# Mutating a nanobody against ferrous iron transport protein A

The target was ferrous iron transport protein A from Robiginitomaculaceae.

Target sequence: MTLRDLQKGCTARVTGFHYDDDELETRLREIGFAEGDEVELMHVGLFGQNPITVKLNGALIAMRKNEAGVVIIENPIT

Starting nanobody, numbered sequentially along the chain: DVQLVESGGGLVQAGGSLRLSCAASGFTLIDSNMYWGRQAPGKGREWVSGIFGDDGDTAYASSVKGRFTISRDNAKNTLYLQMNNLKPEDTALYYCAKIDEDGGIYDGLRDADYWGQGTQVTVSS

The two are predicted to dock like this:
Amino acid sequence: MTLRDLQKGCTARVTGFHYDDDELETRLREIGFAEGDEVELMHVGLFGQNPITVKLNGALIAMRKNEAGVVIIENPIT
Amino acid sequence: DVQLVESGGGLVQAGGSLRLSCAASGFTLIDSNMYWGRQAPGKGREWVSGIFGDDGDTAYASSVKGRFTISRDNAKNTLYLQMNNLKPEDTALYYCAKIDEDGGIYDGLRDADYWGQGTQVTVSS
């Protein structure tokens, strides 16, 4: 499952990245995504071009929905 | 041209309240993702609250949740931050920020396209 599939208000743990775009993975790691990090879905844009917004390490990070599909997550953390 | 002008700051005693305003021009505020940030002396910028243009949903940093309320007035094209139960640690320059949706992955405050000059909030004990 990927970050694109996470429900609003839920938290999940990053487990990896799909590697079909090395530049995108590099950018995601630069902004702070890493295996073991928790990410909370804060908002999903209503239209396909509107970004999703997540909380990561205290920062509010926006990305396109297709970019969120690169981030592999495990189911919500308890 | 996009402009953001903050006002409503001042000196207030701990436990007090202030309402900050962010007057927006050059765009329709209701259609935009808008954020409040703050910067205390000698510290980095901290995200405080956001309101999302497509559905009006809101989000808050844990340090202010339950005390601060973000809102907007579409007729006045103005963003507000109602701050209650203020604490000395809330002392900071408060500013609003807007991000254009031009794509890519970005940090909402670090990479903001527009922000105001800020309004100072000082909370005395």
């Amino acid at each position: 499952m990927t970050l694109r599939d996470l429900q609003k208000g839920c938290t999940a743990r990053v487990t990896g990245f799909h590697y079909d775009d090395d530049e995108l993975e590099t950018r995601l790691r630069e902004i702070g995504f890493a295996e073991g990090d928790e990410v909370e879905l804060m908002h999903v844009g209503l239209f396909g071009q509107n970004p999703i917004t997540v909380k990561l390490n205290g920062a509010l990070i926006a990305m396109r929905k297709n970019e969120a599909g690169v981030v592999i997550i495990e189911n919500p953390i308890t | 041209d996009v402009q953001l002008v903050e006002s409503g700051g001042g000196l207030v005693q701990a436990g007090g309240s202030l309402r900050l305003s962010c007057a927006a021009s050059g765009f329709t505020l209701i259609d935009s993702n808008m954020y409040w940030g703050r910067q205390a002396p000698g510290k980095g910028r901290e995200w405080v609250s956001g309101i999302f243009g497509d559905d009006g949903d809101t989000a808050y940093a844990s340090s202010v949740k339950g005390r601060f309320t973000i809102s907007r007035d579409n007729a006045k094209n103005t963003l507000y931050l109602q701050m209650n139960n203020l604490k000395p640690e809330d002392t900071a320059l408060y500013y609003c920020a807007k991000i254009d949706e031009d794509g890519g992955i970005y940090d909402g405050l670090r990479d903001a396209d527009y922000w105001g000059q800020g309004t100072q909030v000082t909370v005395s004990s």

All structures and binding outcomes described here were computed, and none was checked by experiment.

## Design 1: G103->R

Replacing G103 in the binder's CDR3 with arginine was predicted to strengthen binding. The starting nanobody could not be placed reliably on the target, whereas the mutant settled into a defined position, with R103 just grazing target R64.

So slight a contact between two positively charged residues did not explain the gain. One possibility was that removing a flexible glycine narrowed the range of shapes open to the loop. G103->R was kept, and this design became the parent for the next mutation.

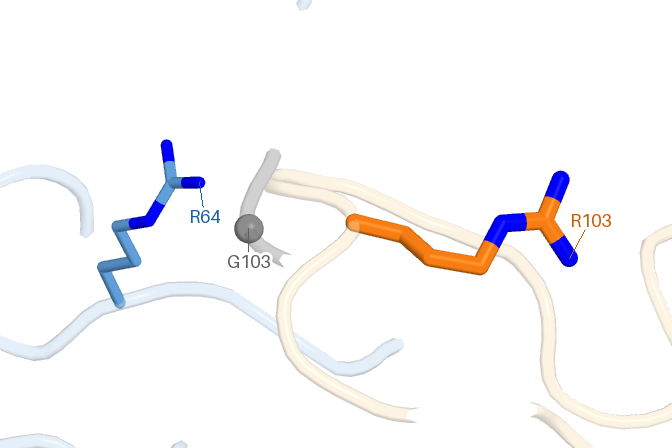
G103->R is shown beside target R64, with the old residue in gray, the new side chain in orange and the target in blue. Dashes in these pictures mark polar contacts in a single prediction; only those that persist from model to model count as bonds in the text.

## Design 2: D55->E

The CDR2 mutation D55->E was expected to reduce affinity. In the parent, D55 formed a hydrogen bond to target H43 and rested against both H43 and L46. With glutamate there, the model no longer found a dependable binding arrangement.

Glutamate carries the same charge as aspartate on a side chain one methylene longer. The result therefore suggested that the placement of the carboxylate mattered, beyond its charge alone. The parent retained D55.

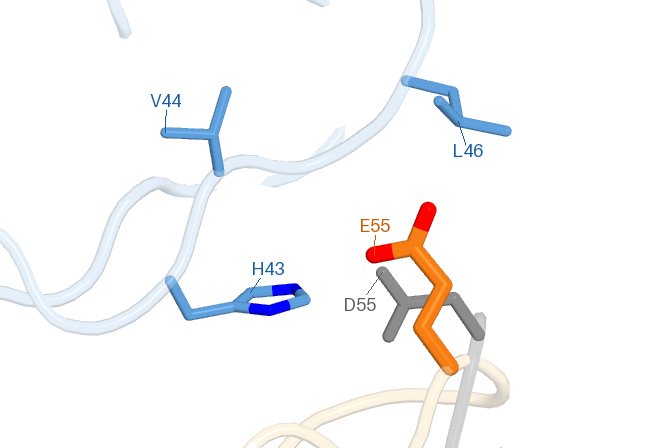
D55->E is shown with target H43, V44 and L46.

## Design 3: D107->I

Isoleucine in place of D107, in CDR3, was predicted to weaken binding. The aspartate had lain against target I61, but the mutant's position on the target was too uncertain for contacts to be assigned.

A hydrophobic neighbor does not always call for a hydrophobic replacement. Isoleucine branches close to the backbone and cannot make the polar interactions of aspartate, so it may have disturbed the shape of the loop. The mutation was discarded.

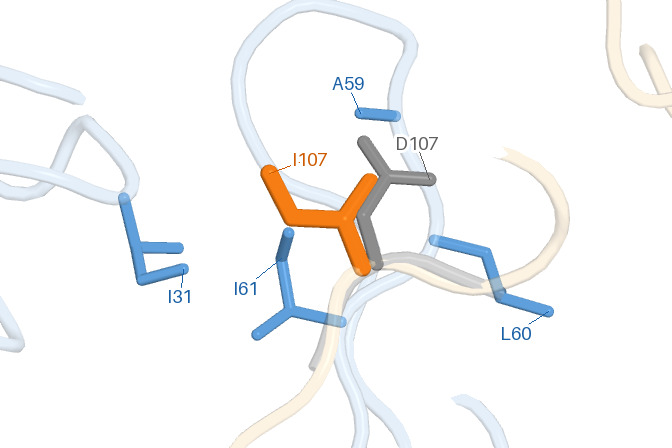
D107->I is shown with target I31, A59, L60 and I61.

## Design 4: D111->I

Predicted affinity fell when D111, farther along CDR3, became isoleucine. The parent's aspartate only brushed R27 and I31 on a target helix, and the mutant yielded no trustworthy model of the complex.

Those marginal contacts offered little explanation. The negative charge may have been useful near target R27, or the aspartate may have supported the loop itself. D111 stayed.

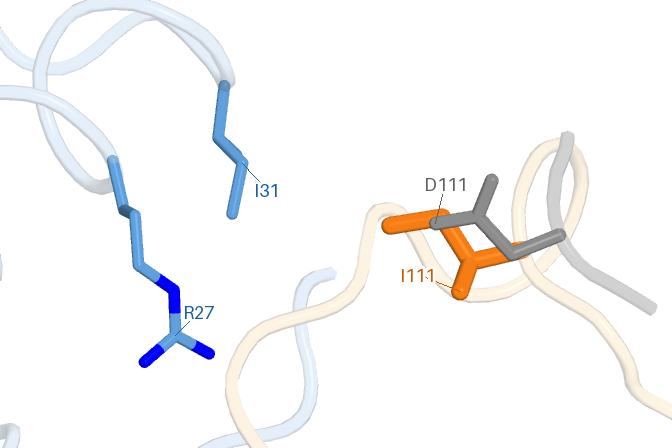
D111->I is shown near target R27 and I31.

## Design 5: F52->T

The mutation F52->T in CDR2 was predicted to weaken binding greatly. The phenylalanine had packed against H43 and T53, both on target strands. Once it was replaced, the nanobody had no well-defined placement.

A phenyl ring offers a broad, flat surface that a small, polar threonine cannot reproduce. Losing that surface probably removed an important support for CDR2, and the parent was left unchanged.

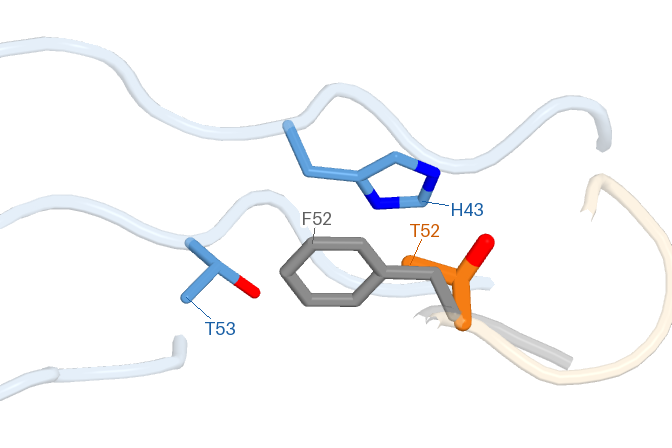
F52->T is shown with target H43 and T53, with the mutant superimposed on the parent's pose.

## Design 6: G108->A

Changing G108 in CDR3 to alanine was expected to enhance affinity substantially. The glycine already formed a main-chain hydrogen bond with the backbone of L60, on a target strand. Alanine preserved that bond and also packed against L60.

The added methyl group plausibly helped in two ways: it supplied nonpolar surface beside a leucine, and it restricted a flexible backbone where the loop paired with the strand. G108->A joined G103->R in the new parent.

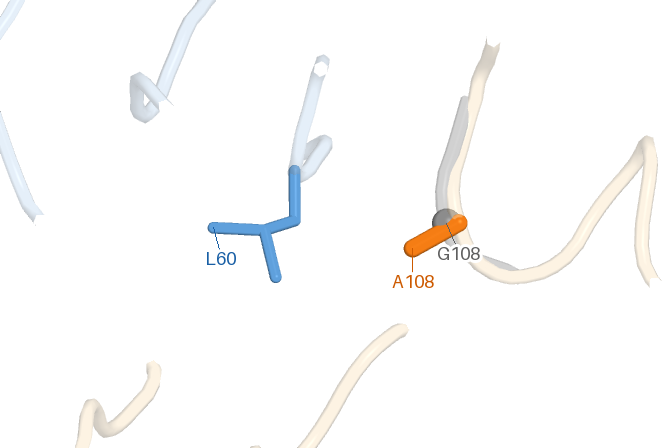
G108->A is shown beside target L60.

## Design 7: D57->Y

Weaker binding was predicted for D57->Y in CDR2. The aspartate had formed a salt bridge with target K8 and leaned against target H43. Tyrosine touched both residues but, being neutral, could not maintain the ion pair. Binder A59 also lost its contact with target M42.

The larger side chain apparently did not repay the loss of a complementary charge and of neighboring packing. D57 was retained.

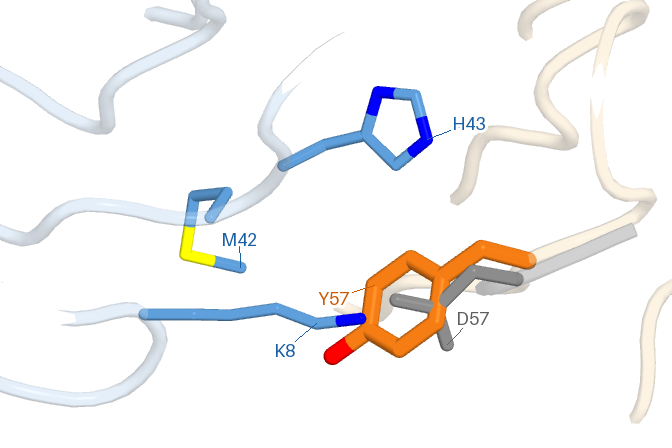
D57->Y is shown with target K8, M42 and H43.

## Design 8: F52->L

Leucine at CDR2 position 52 was expected to reduce affinity sharply. It still met target H43 but no longer reached target T53. The effects spread along the loop: binder D54 lost its hydrogen bonds to target H43 and the backbone of target L46, and binder D55 lost its bond to H43.

Together with the threonine result, this suggested that the site needed the size and shape of the aromatic ring, for which hydrophobicity alone was no substitute. F52 may also have held the nearby aspartates in position for hydrogen bonding. It remained in the parent.

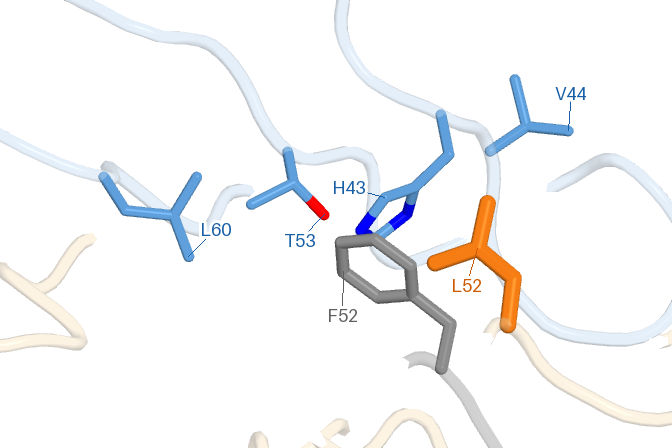
F52->L is shown with target H43, V44, T53 and L60.

## Design 9: L109->I

The CDR3 mutation L109->I was predicted to strengthen binding. Neither residue made a persistent contact with the target, but elsewhere in the loop, binder D102 gained a backbone hydrogen bond to target R64.

The benefit was therefore probably indirect. Isoleucine has the same atoms as leucine but branches nearer the main chain, which may have favored a loop shape that presented D102 better. The parent now carried G103->R + G108->A + L109->I.

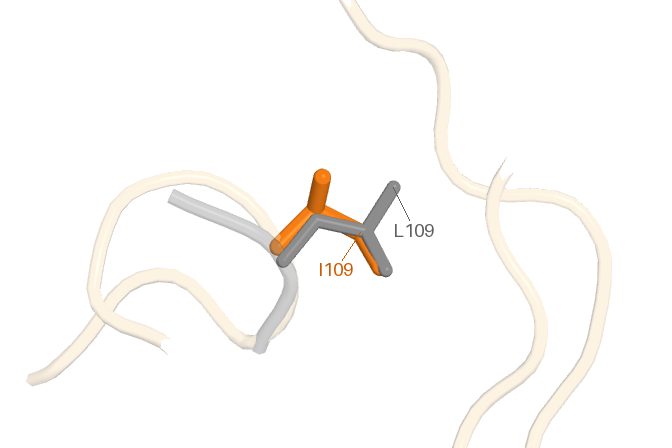
L109->I is shown with no target residue near enough to be drawn.

## Design 10: E101->D

Shortening E101 in CDR3 to aspartate left predicted affinity essentially unchanged. Neither acid engaged the target consistently. Binder I105 picked up a contact with target M63, though this brought no clear overall benefit.

The position appeared to tolerate either length of acidic side chain. The mutation was not carried forward.

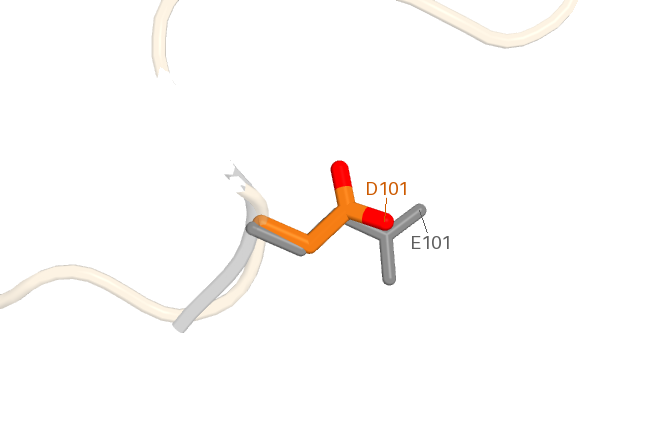
E101->D is shown with no target residue within drawing range.

## Design 11: Y106->F

Affinity was expected to decline with Y106->F in CDR3. Phenylalanine kept both of the tyrosine's interactions with target A62, a hydrogen bond between the backbones and a packing contact. However, the backbone hydrogen bond from binder D102 to target R64 disappeared.

The contacts at position 106 itself did not account for the decline. Because the two residues differ only by a hydroxyl group, that group may have helped to maintain the arrangement of CDR3. The parent kept its tyrosine.

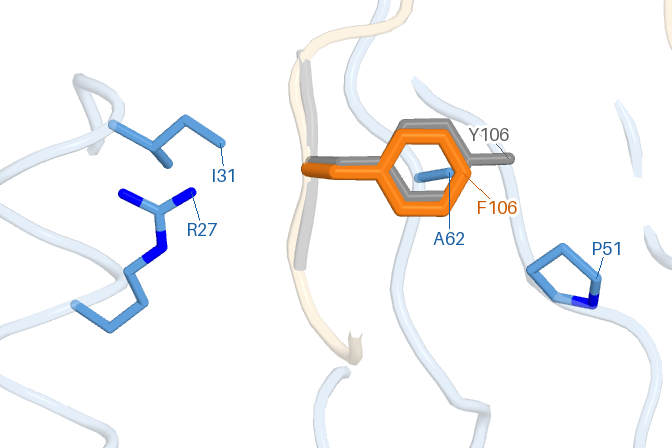
Y106->F is shown with target R27, I31, P51 and A62.

## Design 12: Y106->M

Methionine at the same CDR3 position was predicted to weaken binding. The main-chain bond with target A62 survived, but the packing against A62 was lost, as was the backbone hydrogen bond between binder D102 and target R64.

A flexible methionine is an imperfect stand-in for a rigid ring, yet phenylalanine had a ring and also fell short. Both replacements lacked the hydroxyl and lost the same D102 bond, which suggested that the whole tyrosine side chain helped to organize the loop. Y106 was retained.

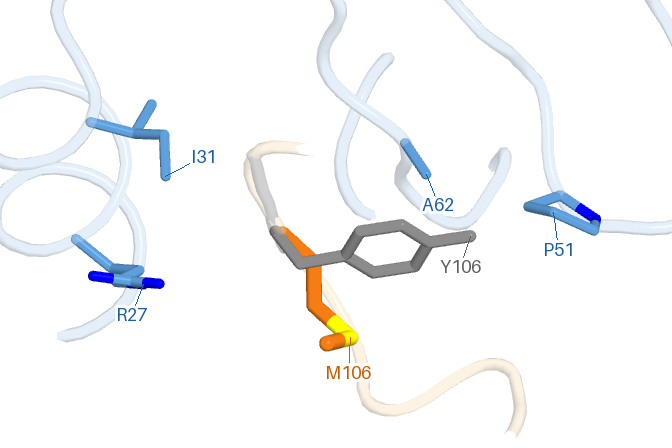
Y106->M is shown with target R27, I31, P51 and A62.

## Design 13: G53->A

The CDR2 mutation G53->A made no appreciable difference to predicted binding. Position 53 had no lasting contact with the target in either form. Its neighbor, binder D54, lost a hydrogen bond to target N50 at no evident cost.

Unlike the alanine at position 108, this one found no target surface to pack against, which may be why the same substitution brought no gain. The parent kept G53.

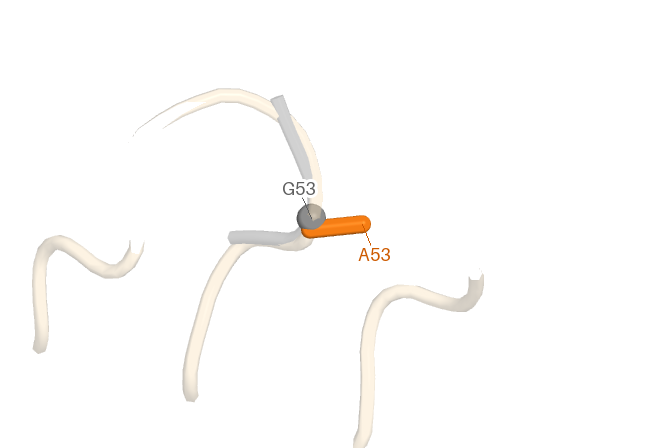
G53->A is shown with no target residue close enough to appear.

## Design 14: D55->E

Introduced into CDR2 of the parent that now included A108 and I109, D55->E was expected to reduce affinity greatly. This time the complex could be modelled. Glutamate retained the hydrogen bond to target H43 and the packing against target H43 and L46, and binder F52 even gained a contact with target L60.

These contacts did not explain the large penalty. The longer side chain may have maintained them only with poorer geometry or a greater loss of freedom. Glutamate had now been disfavored in two backgrounds, and D55 stayed.

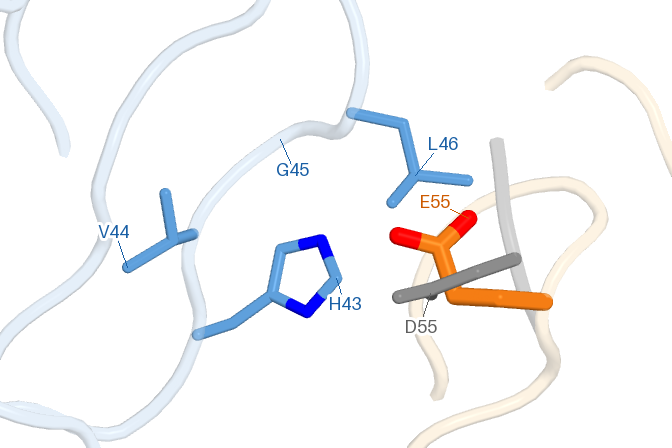
D55->E is shown with target H43, V44, G45 and L46.

## Design 15: D55->L

A large loss of affinity was predicted when D55 in CDR2 became leucine. The new side chain still lay against target L46 but gave up both the hydrogen bond and the packing with target H43. Binder D54 also lost its hydrogen bonds to target H43 and N50, along with its packing against L46.

Leucine branches like aspartate, but its side chain cannot accept a hydrogen bond. Read alongside the glutamate results, this implied that position 55 needed both a short reach and a polar tip. The mutation was dropped.

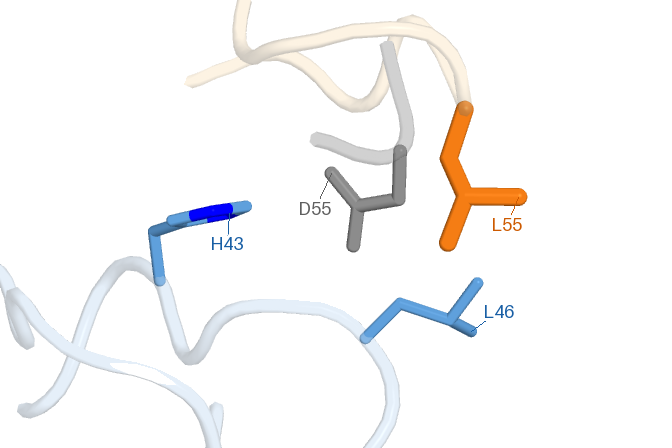
D55->L is shown with target H43 and L46.

## Design 16: D107->M

The CDR3 mutation D107->M was predicted to weaken binding. In this parent, aspartate packed against target I31 and I61. Methionine kept those contacts and added one with target A59, but binder I105 lost its contact with L24 on a target helix.

Extra local packing thus did not ensure a better interface. Since isoleucine had also been unfavorable here, a small polar residue may have suited the loop better than a larger hydrophobic one. D107 was kept.

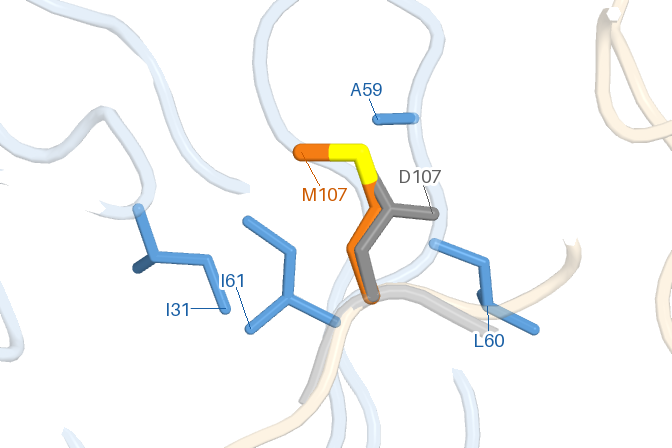
D107->M is shown with target I31, A59, L60 and I61.

## G103->R + G108->A + L109->I

The best design overall was design 9, which combined G103->R + G108->A + L109->I. It was predicted to bind far more strongly than the starting nanobody, and its interface was modelled with confidence.

Final sequence: DVQLVESGGGLVQAGGSLRLSCAASGFTLIDSNMYWGRQAPGKGREWVSGIFGDDGDTAYASSVKGRFTISRDNAKNTLYLQMNNLKPEDTALYYCAKIDEDRGIYDAIRDADYWGQGTQVTVSS

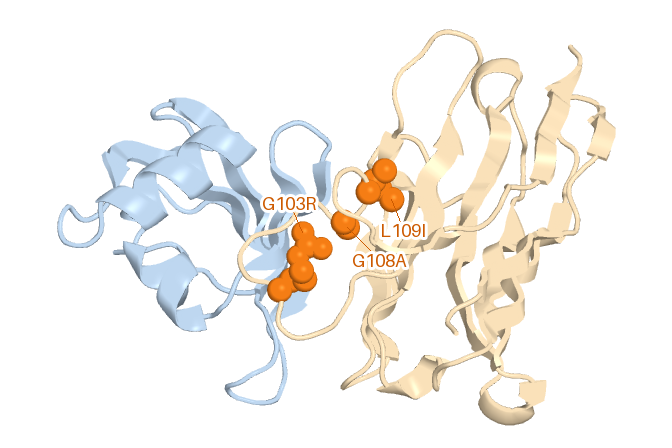
The whole final complex is shown with the target in pale blue, the binder in pale orange and the side chains of G103->R + G108->A + L109->I as orange spheres.

## What the predictions favored against this target

The predictions favored a CDR3 that ran along a target strand, with the backbones of binder Y106 and A108 bonded to target A62 and L60, respectively. Around that pairing, binder I105 packed against target L24, R27, L28, I31 and E67. Binder D102 formed a salt bridge and a backbone hydrogen bond with target R64, and binder R110 bonded to the backbone of target I31. These last three binder positions were not mutated, so their preferences remained untested.

Within CDR3, the preferred residues were alanine over glycine at 108, tyrosine over phenylalanine or methionine at 106, and aspartate over the hydrophobic residues tried at 107 and 111. Arginine at 103 and isoleucine at 109 helped with little or no direct contact, probably by shaping the loop.

In CDR2, the predictions favored an aromatic ring at 52 and short acidic side chains gathered around target H43. Binder D54 and D55 supplied hydrogen bonds to that histidine, while D57 paired with target K8. Outside these two loops, binder Y35 and W47 covered target L60, and binder W47 and S62 met target K55.

The changes to avoid were those that shrank F52, lengthened D55 or made it nonpolar, all of which carried large predicted penalties. Trading the binder's aspartates for bulkier, more hydrophobic residues was unfavorable wherever it was tried. The modelled gains came from adjusting CDR3 while leaving the aromatic and acidic residues of CDR2 intact.